Designing a minibinder for a GyrI-like protein

A tryptophan, set in a helix among polar and greasy neighbours, marks the site studied here on a GyrI-like domain-containing protein from Bacteroidales. The binder has 83 residues and meets this site with two helices. All structures and binding outcomes here are computer predictions, not measurements.

Target sequence: MNKKIEIKEMPAMNLVYCRHMGDFSKIGEAYGKLMQWAGPRGLLNHPYLKTVTVYHDDPNVTKIENVRQSACITVDNPVKTEGEFGNLTIPAGKYVVGSFEIDATQFTDSWNSVCVWLSESGYQPDDRNSYELYHNNHEEHPEKKFILDICIPVKPM

Starting binder: SEFEKKLEEFIKEVRKFLDTFKEAMTRFLRVNFKKLEELPEEEREEYLKKIEEAFESNVKLFDKIFLRLFQPYFSFFEKYLNQ

A model of the two together, with the target as the first chain:
């Protein structure tokens, strides 16, 4: 595997999300709900469709079980939503971006390598959301691997 | 047992986190204090403030990673103990 970590400008994204709280290992349930909701609405028929997991650092979080993720898909424009579904816009901006092809057991090491790289980069973490941008459906990969970017928002020191 | 297996996984991840934090902050300090020493004397105080701000930002990032990375383990143990 040939990983690449660099500072780059990431585009703005319009997202539709299903909120997920608590056990991060169950984010697949949020993605399932999102796909079931989005399919009848025609939101899954885009050739440019990407899935994105967004990490929220809610200032009101007081316990580990209240840390939030959003299971997201990209959309061209905001759409009508209700209940646990909503719209989220990620503005364009600078990120440290690590590109990986990994299995489920390698996520920790991958995040760690991006953070270590950032520590020498002349950039510092910024107070915006981190996210994972997926380029494939891992269920369709011959080895069930995720092809993704790990994106941590940054600003110059 | 499932409990013991999950605990061993958790301990391994805690060790990795601590090693990563130590490595990242050690590298940060070395790089930035080397730059500080190379600057003209009149620029050093301002750059030291930038180091302090960036150090705090990195500590906050690692705090966030701790919560995200370890949350499944705490959720598992809480559910296991409440059976």
């Amino acid at each position: 595997m040939n990983k690449k970590i660099e500072i780059k400008e990431m585009p703005a994204m319009n997202l539709v999300y299903c909120r997920h709280m608590g056990d991060f290992s169950k984010i697949g349930e949020a993605y399932g709900k999102l796909m079931q909701w989005a399919g009848p609405r025609g939101l899954l028929n885009h050739p440019y469709l990407k899935t994105v997991t967004v990490y929220h650092d809610d200032p009101n979080v007081t316990k580990i079980e209240n840390v939030r993720q959003s299971a997201c898909i990209t959309v061209d424009n905001p759409v009508k939503t209700e209940g646990e579904f909503g719209n989220l816009t990620i503005p364009a901006g600078k990120y440290v971006v690590g590109s990986f092809e990994i299995d489920a057991t390698q996520f920790t090491d991958s995040w760690n390598s991006v953070c270590v790289w950032l520590s020498e980069s002349g950039y510092q973490p910024d107070d915006r959301n981190s996210y994972e941008l997926y380029h494939n459906n891992h269920e369709e990969h011959p080895e069930k691997k995720f092809i993704l970017d790990i994106c941590i928002p940054v600003k110059p020191m | 047992s499932e409990f013991e297996k999950k605990l061993e996984e958790f301990i391994k991840e805690v060790r990795k986190f601590l090693d990563t934090f130590k490595e990242a902050m050690t590298r940060f300090l070395r790089v930035n204090f080397k730059k500080l020493e190379e600057l003209p004397e009149e620029e050093r105080e301002e750059y030291l403030k930038k180091i302090e701000e960036a150090f705090e930002s990195n500590v906050k990032l690692f705090d966030k990673i701790f919560l995200r990375l370890f949350q499944p383990y705490f959720s598992f143990f809480e559910k296991y103990l409440n059976q």

Each round makes several mutations in the binder and compares the result with the working design, the best so far. Because the mutations come together, explanations are inferences.

Q: Round 1 tries N32Q, F62W and R68I. What happens?

A: Predicted binding holds level, and the starting design stays. Q32 in helix 1 still touches the target's M157, while the larger W62 in helix 2 adds target V116 to its contact with C115. I68 keeps the arginine's contacts with target F24 and Y55 but cannot form its salt bridge to D57. New nonpolar contacts, including some with the target's tryptophan W111, may compensate.

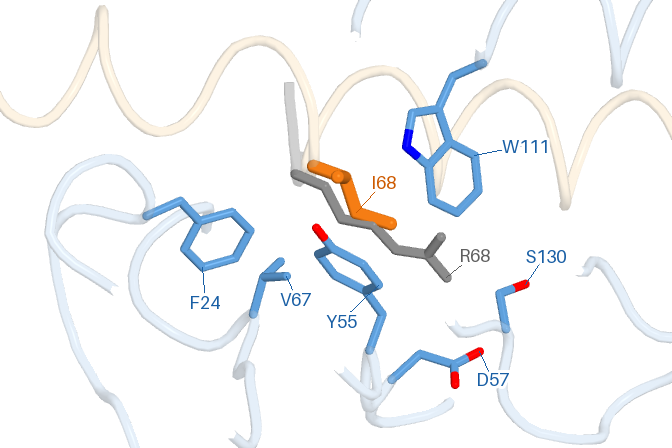
R68I near target F24, Y55 and D57, with the old side chain gray, the new one orange and target residues blue. These views use one predicted model apiece and draw its polar contacts as dashes; the text follows the consensus of the predictions, so the two can differ.

Q: What follows from F28I, L61I and R68I in round 2?

A: A large predicted loss, so none is kept. I28 in helix 1 no longer reaches target M157, and I61 in helix 2 leaves target C115. I68 again gives up the salt bridge. Since round 1 tolerated R68I, suspicion falls on the other two, where isoleucine's branching near the backbone may fit poorly.

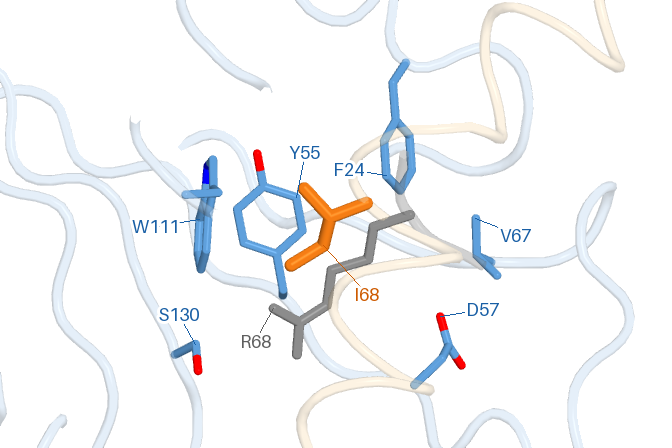
R68I among target F24, Y55, D57 and W111.

Q: How does round 3 fare with T20I, N58H and L69Q?

A: It brings a predicted gain and becomes the working design. In helix 2, N58 touched only target P125; H58 also lies against L118 and S119 and hydrogen-bonds to the backbone of Y123. A ring with polar nitrogens plausibly suits this mixed surface. I20 stays against target N112 without threonine's hydrogen bond, and Q69 settles onto target T108. The credit cannot be divided.

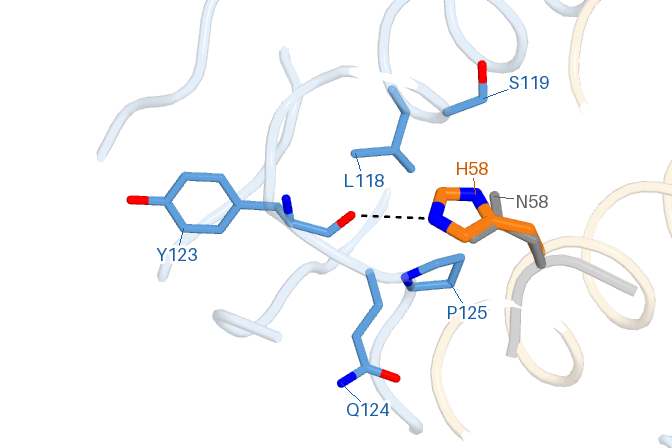
N58H beside target L118, S119, Y123 and P125.

Q: Round 4 introduces A24S, K60R and K64F. What is the result?

A: The result is a predicted loss, and the mutations are dropped. S24 adds a side-chain hydrogen bond to target S119, and R60 meets target N60. F64, however, leaves target D57 for Y55 and P59, and the binder's R68 loses its salt bridge to D57. Removing positive charge beside that aspartate may outweigh the new bond.

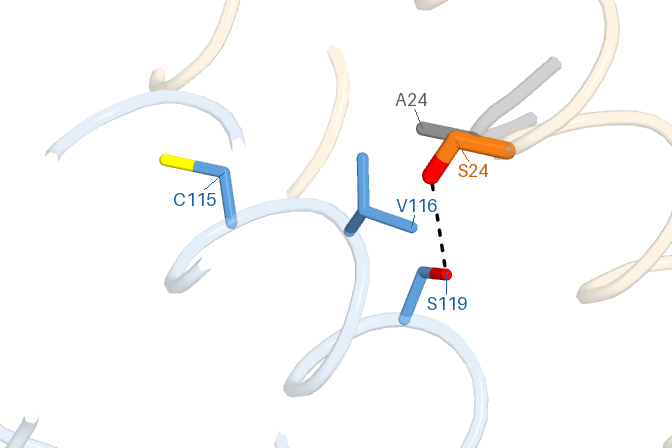
A24S beside target C115, V116 and S119.

Q: What do F28Y, A54E and L61F do in round 5?

A: They cause a large predicted loss and are discarded. The model cannot place this binder reliably, so only the old contacts offer clues. F28 and A54 both adjoin target M157, and L61 nestles among target C115, P125 and I152. Extra bulk or charge may crowd these spots.

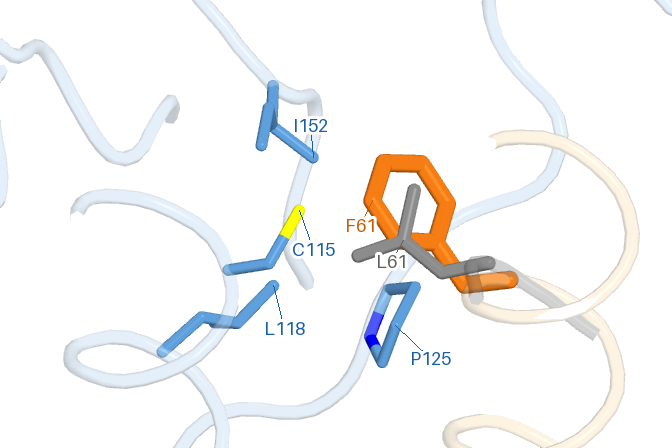
L61F with target C115, L118, P125 and I152.

Q: And V31K, K64R and R68I in round 6?

A: There is no clear predicted change, and the working design stands. V31 only grazed target E120, whereas K31 hydrogen-bonds to its backbone. R64 keeps a positive charge against target D57. I68 retains target F24 and Y55 but loses D57, S130 and W111, so the arginine again appears replaceable.

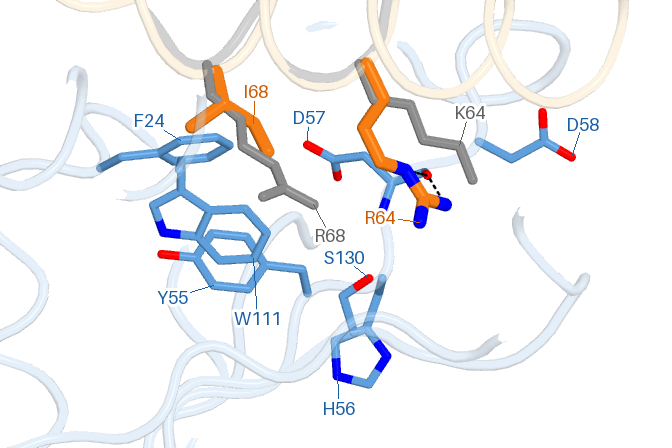
R68I and K64R near target F24, Y55, D57 and W111.

Q: Where do A24P, N32L and L67I lead in round 7?

A: To a large predicted loss, and they go no further. P24 loses alanine's backbone hydrogen bond to target S119. Level rounds also lose that bond, so proline's tendency to distort a helix is a likelier cause, and indeed the binder's I20, R27 and F28 all shed contacts. L32 still meets target M157, while I67 slips off target I64.

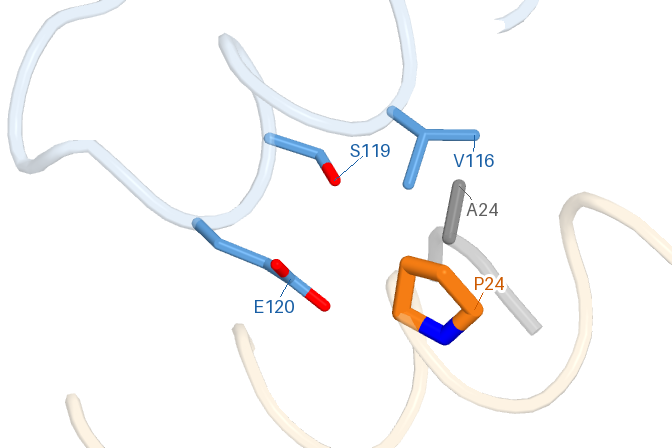
A24P beside target V116, S119 and E120.

Q: Round 8 combines I20T, F28Q and A54Y. How does it compare?

A: The predicted loss is large, and the variant is set aside. T20 leaves target N112, and Q28 loses target M157 and only brushes S119. Y54 hydrogen-bonds to the target backbone at S119 and G122, but those bonds may not repay the loss of the phenyl ring at 28 or the room tyrosine needs.

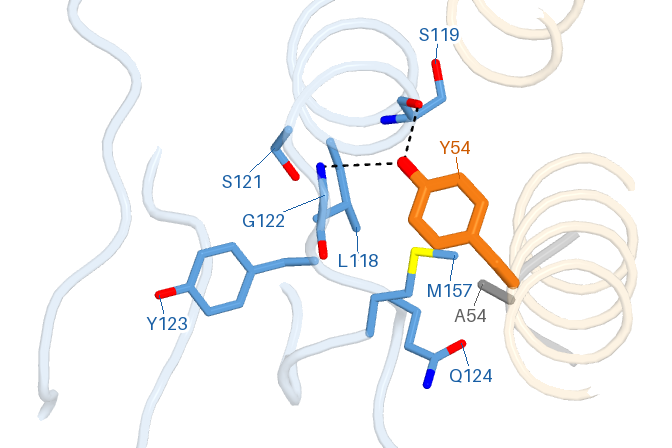
A54Y among target S119, G122, Q124 and M157.

Q: What comes of I20L, F28W and K35R in round 9?

A: Predicted binding is about the same, so nothing is adopted. W28 preserves phenylalanine's contacts with target S119 and M157, suggesting that a large, mostly nonpolar ring suits this position. L20 shifts from target N112 to V116. K35 scarcely reached target G122, and R35 finds no lasting partner.

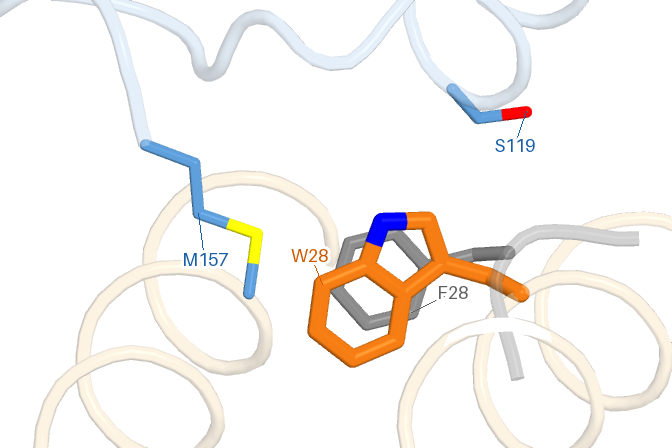
F28W beside target S119 and M157.

Q: How do A54L, S57W and K64H perform in round 10?

A: A large predicted loss rules them out, with no dependable model of the complex. The small A54 and S57 sat close against target Q124, with serine hydrogen-bonding to it and touching P125. Larger side chains could push helix 2 away. H64 also removes most of the positive charge beside target D57.

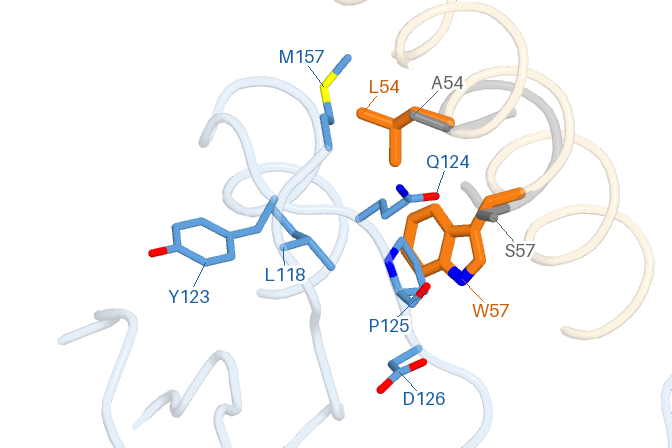
S57W and A54L, laid onto the earlier design's pose, near target Q124, P125 and M157.

Q: Round 11 tests H58I, F70L and Q71E. What changes?

A: Neither a predicted gain nor a loss emerges, and the working design remains. I58 keeps target S119 and P125 but loses L118 and the hydrogen bond to Y123, so that bond seems dispensable. Position 70 has no lasting target contact either way. E71 still hydrogen-bonds to the target's loop backbone, although its charge sits unfavorably near target D23.

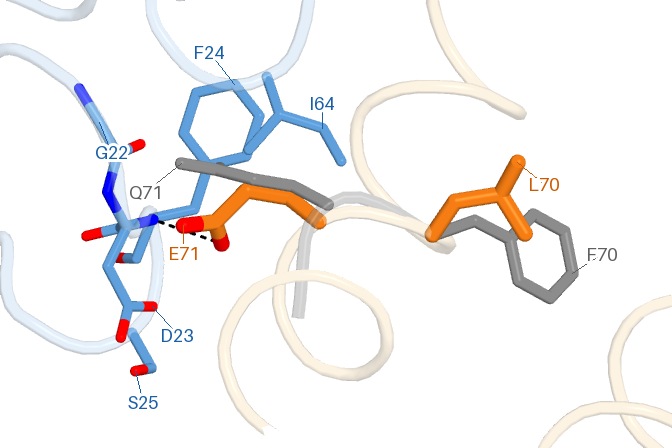
Q71E and F70L, with target G22, D23, F24 and I64.

Q: What about A54L, L61K and I65L in round 12?

A: This set gives a large predicted loss and is rejected. No trustworthy placement emerges. K61 would bring a charge into the nonpolar patch of target C115, P125 and I152, and L54 again enlarges a small residue. I65, which lay against target W111 and C115, undergoes the mildest chemical change.

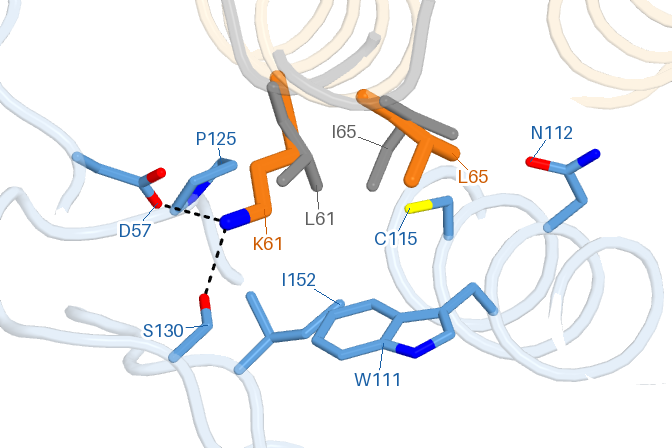
L61K and I65L near target W111, C115, P125 and I152.

Q: What is the effect of R27S, V31Q and R68E in round 13?

A: Predicted binding suffers a large loss, and the working design is retained. The binder's position is uncertain, but R27 had formed a salt bridge with target E120, which serine cannot do, and V31 was marginal. E68 would face target D57 with a like charge, plausibly a harsher change than neutral isoleucine.

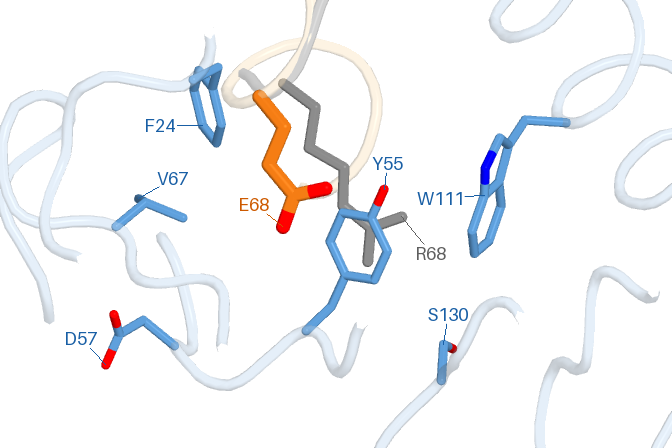
R68E near target F24, Y55, D57 and W111.

Q: Round 14 makes I20N, K60R and K64H. How does it turn out?

A: It ends in a predicted loss and is not carried forward. N20 still touches target N112 and H64 still touches target D57, while R60 gives up a faint contact with target P59. The contacts explain little, though a more polar residue at 20 or less charge at 64 could matter. K60R, shared with round 4, is also a suspect.

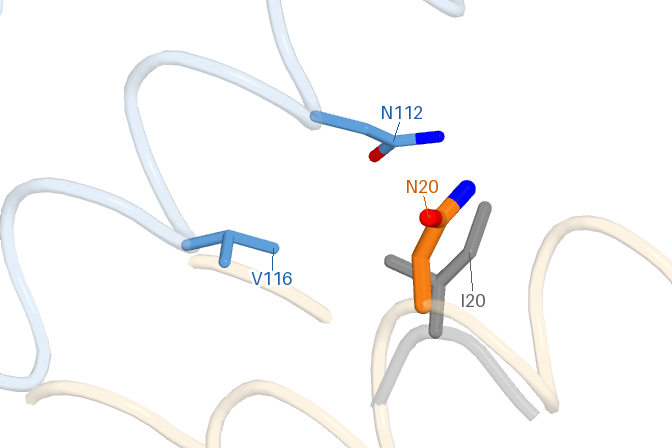
I20N beside target N112 and V116.

Q: What do K50T, A54N and H58S produce in round 15?

A: A large predicted loss, without a credible bound arrangement, so they are abandoned. K50 only skimmed target M157. Serine at 58 is probably too short to cover target S119 and P125 as histidine and isoleucine do, and asparagine may crowd the space that A54 occupies beside target Q124.

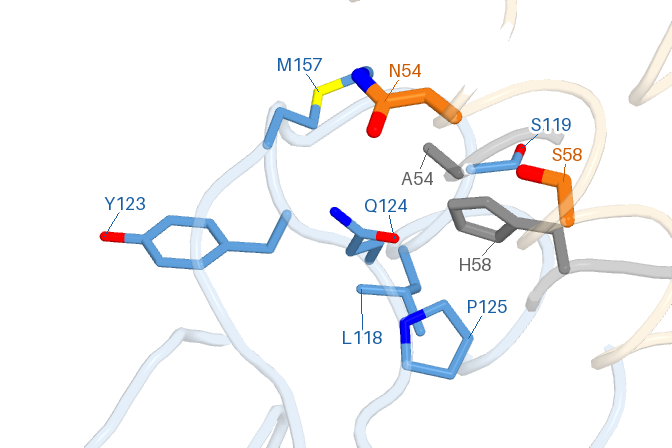
H58S and A54N near target L118, S119, Q124 and P125.

Q: How does round 16 go with D19E, D63A and I65L?

A: The outcome is a predicted gain, and this becomes the working design. Positions 19 and 63 have no lasting target contact before or after, and L65 touches target W111 and C115 just as isoleucine did. The binder's Q71 even loses some contacts, so the interface does not explain the gain. All three new residues favor helices more than the old ones, which may steady the binder. I65L now looks an unlikely culprit in round 12.

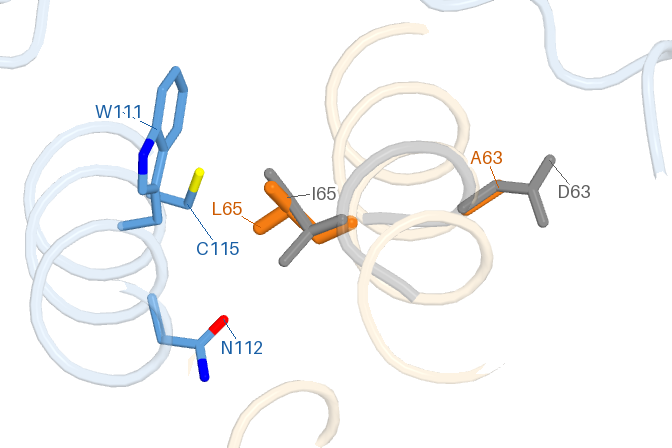
I65L and D63A, with target W111, N112 and C115.

The best design overall comes from round 16. It carries T20I, N58H and L69Q along with D19E, D63A and I65L, shows a predicted gain over the start, and has a confidently modelled interface.

Final binder: SEFEKKLEEFIKEVRKFLEIFKEAMTRFLRVNFKKLEELPEEEREEYLKKIEEAFESHVKLFAKLFLRQFQPYFSFFEKYLNQ

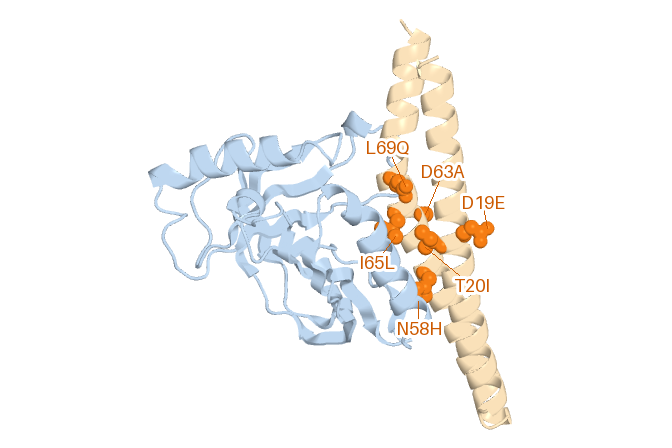
The final complex, with the target pale blue, the binder pale orange and side chains that differ from the start as orange spheres.

What does this target want? The predictions favor a nonpolar core on helix 2, with binder L61 against target C115, P125 and I152, and L65 against target W111 and C115. They favor small residues at binder 54 and 57 beside target Q124, and histidine or isoleucine at 58 over target S119 and P125. On helix 1, they favor isoleucine or leucine at 20, alanine at 24, and phenylalanine or tryptophan at 28 against target M157.

Around this core, the predictions favor positive charge facing the target's acids: R27 at target E120, and lysine or arginine at 64 near target D57. Binder position 68 accepts arginine or isoleucine against target F24 and Y55. Away from the contacts, helix-friendly residues may help.

Every variant that enlarges A54 or replaces L61 shows a large predicted loss, though always alongside other mutations. With the same caution, the predictions argue against proline at 24, against isoleucine, glutamine or tyrosine at 28, and against a negative charge at 68.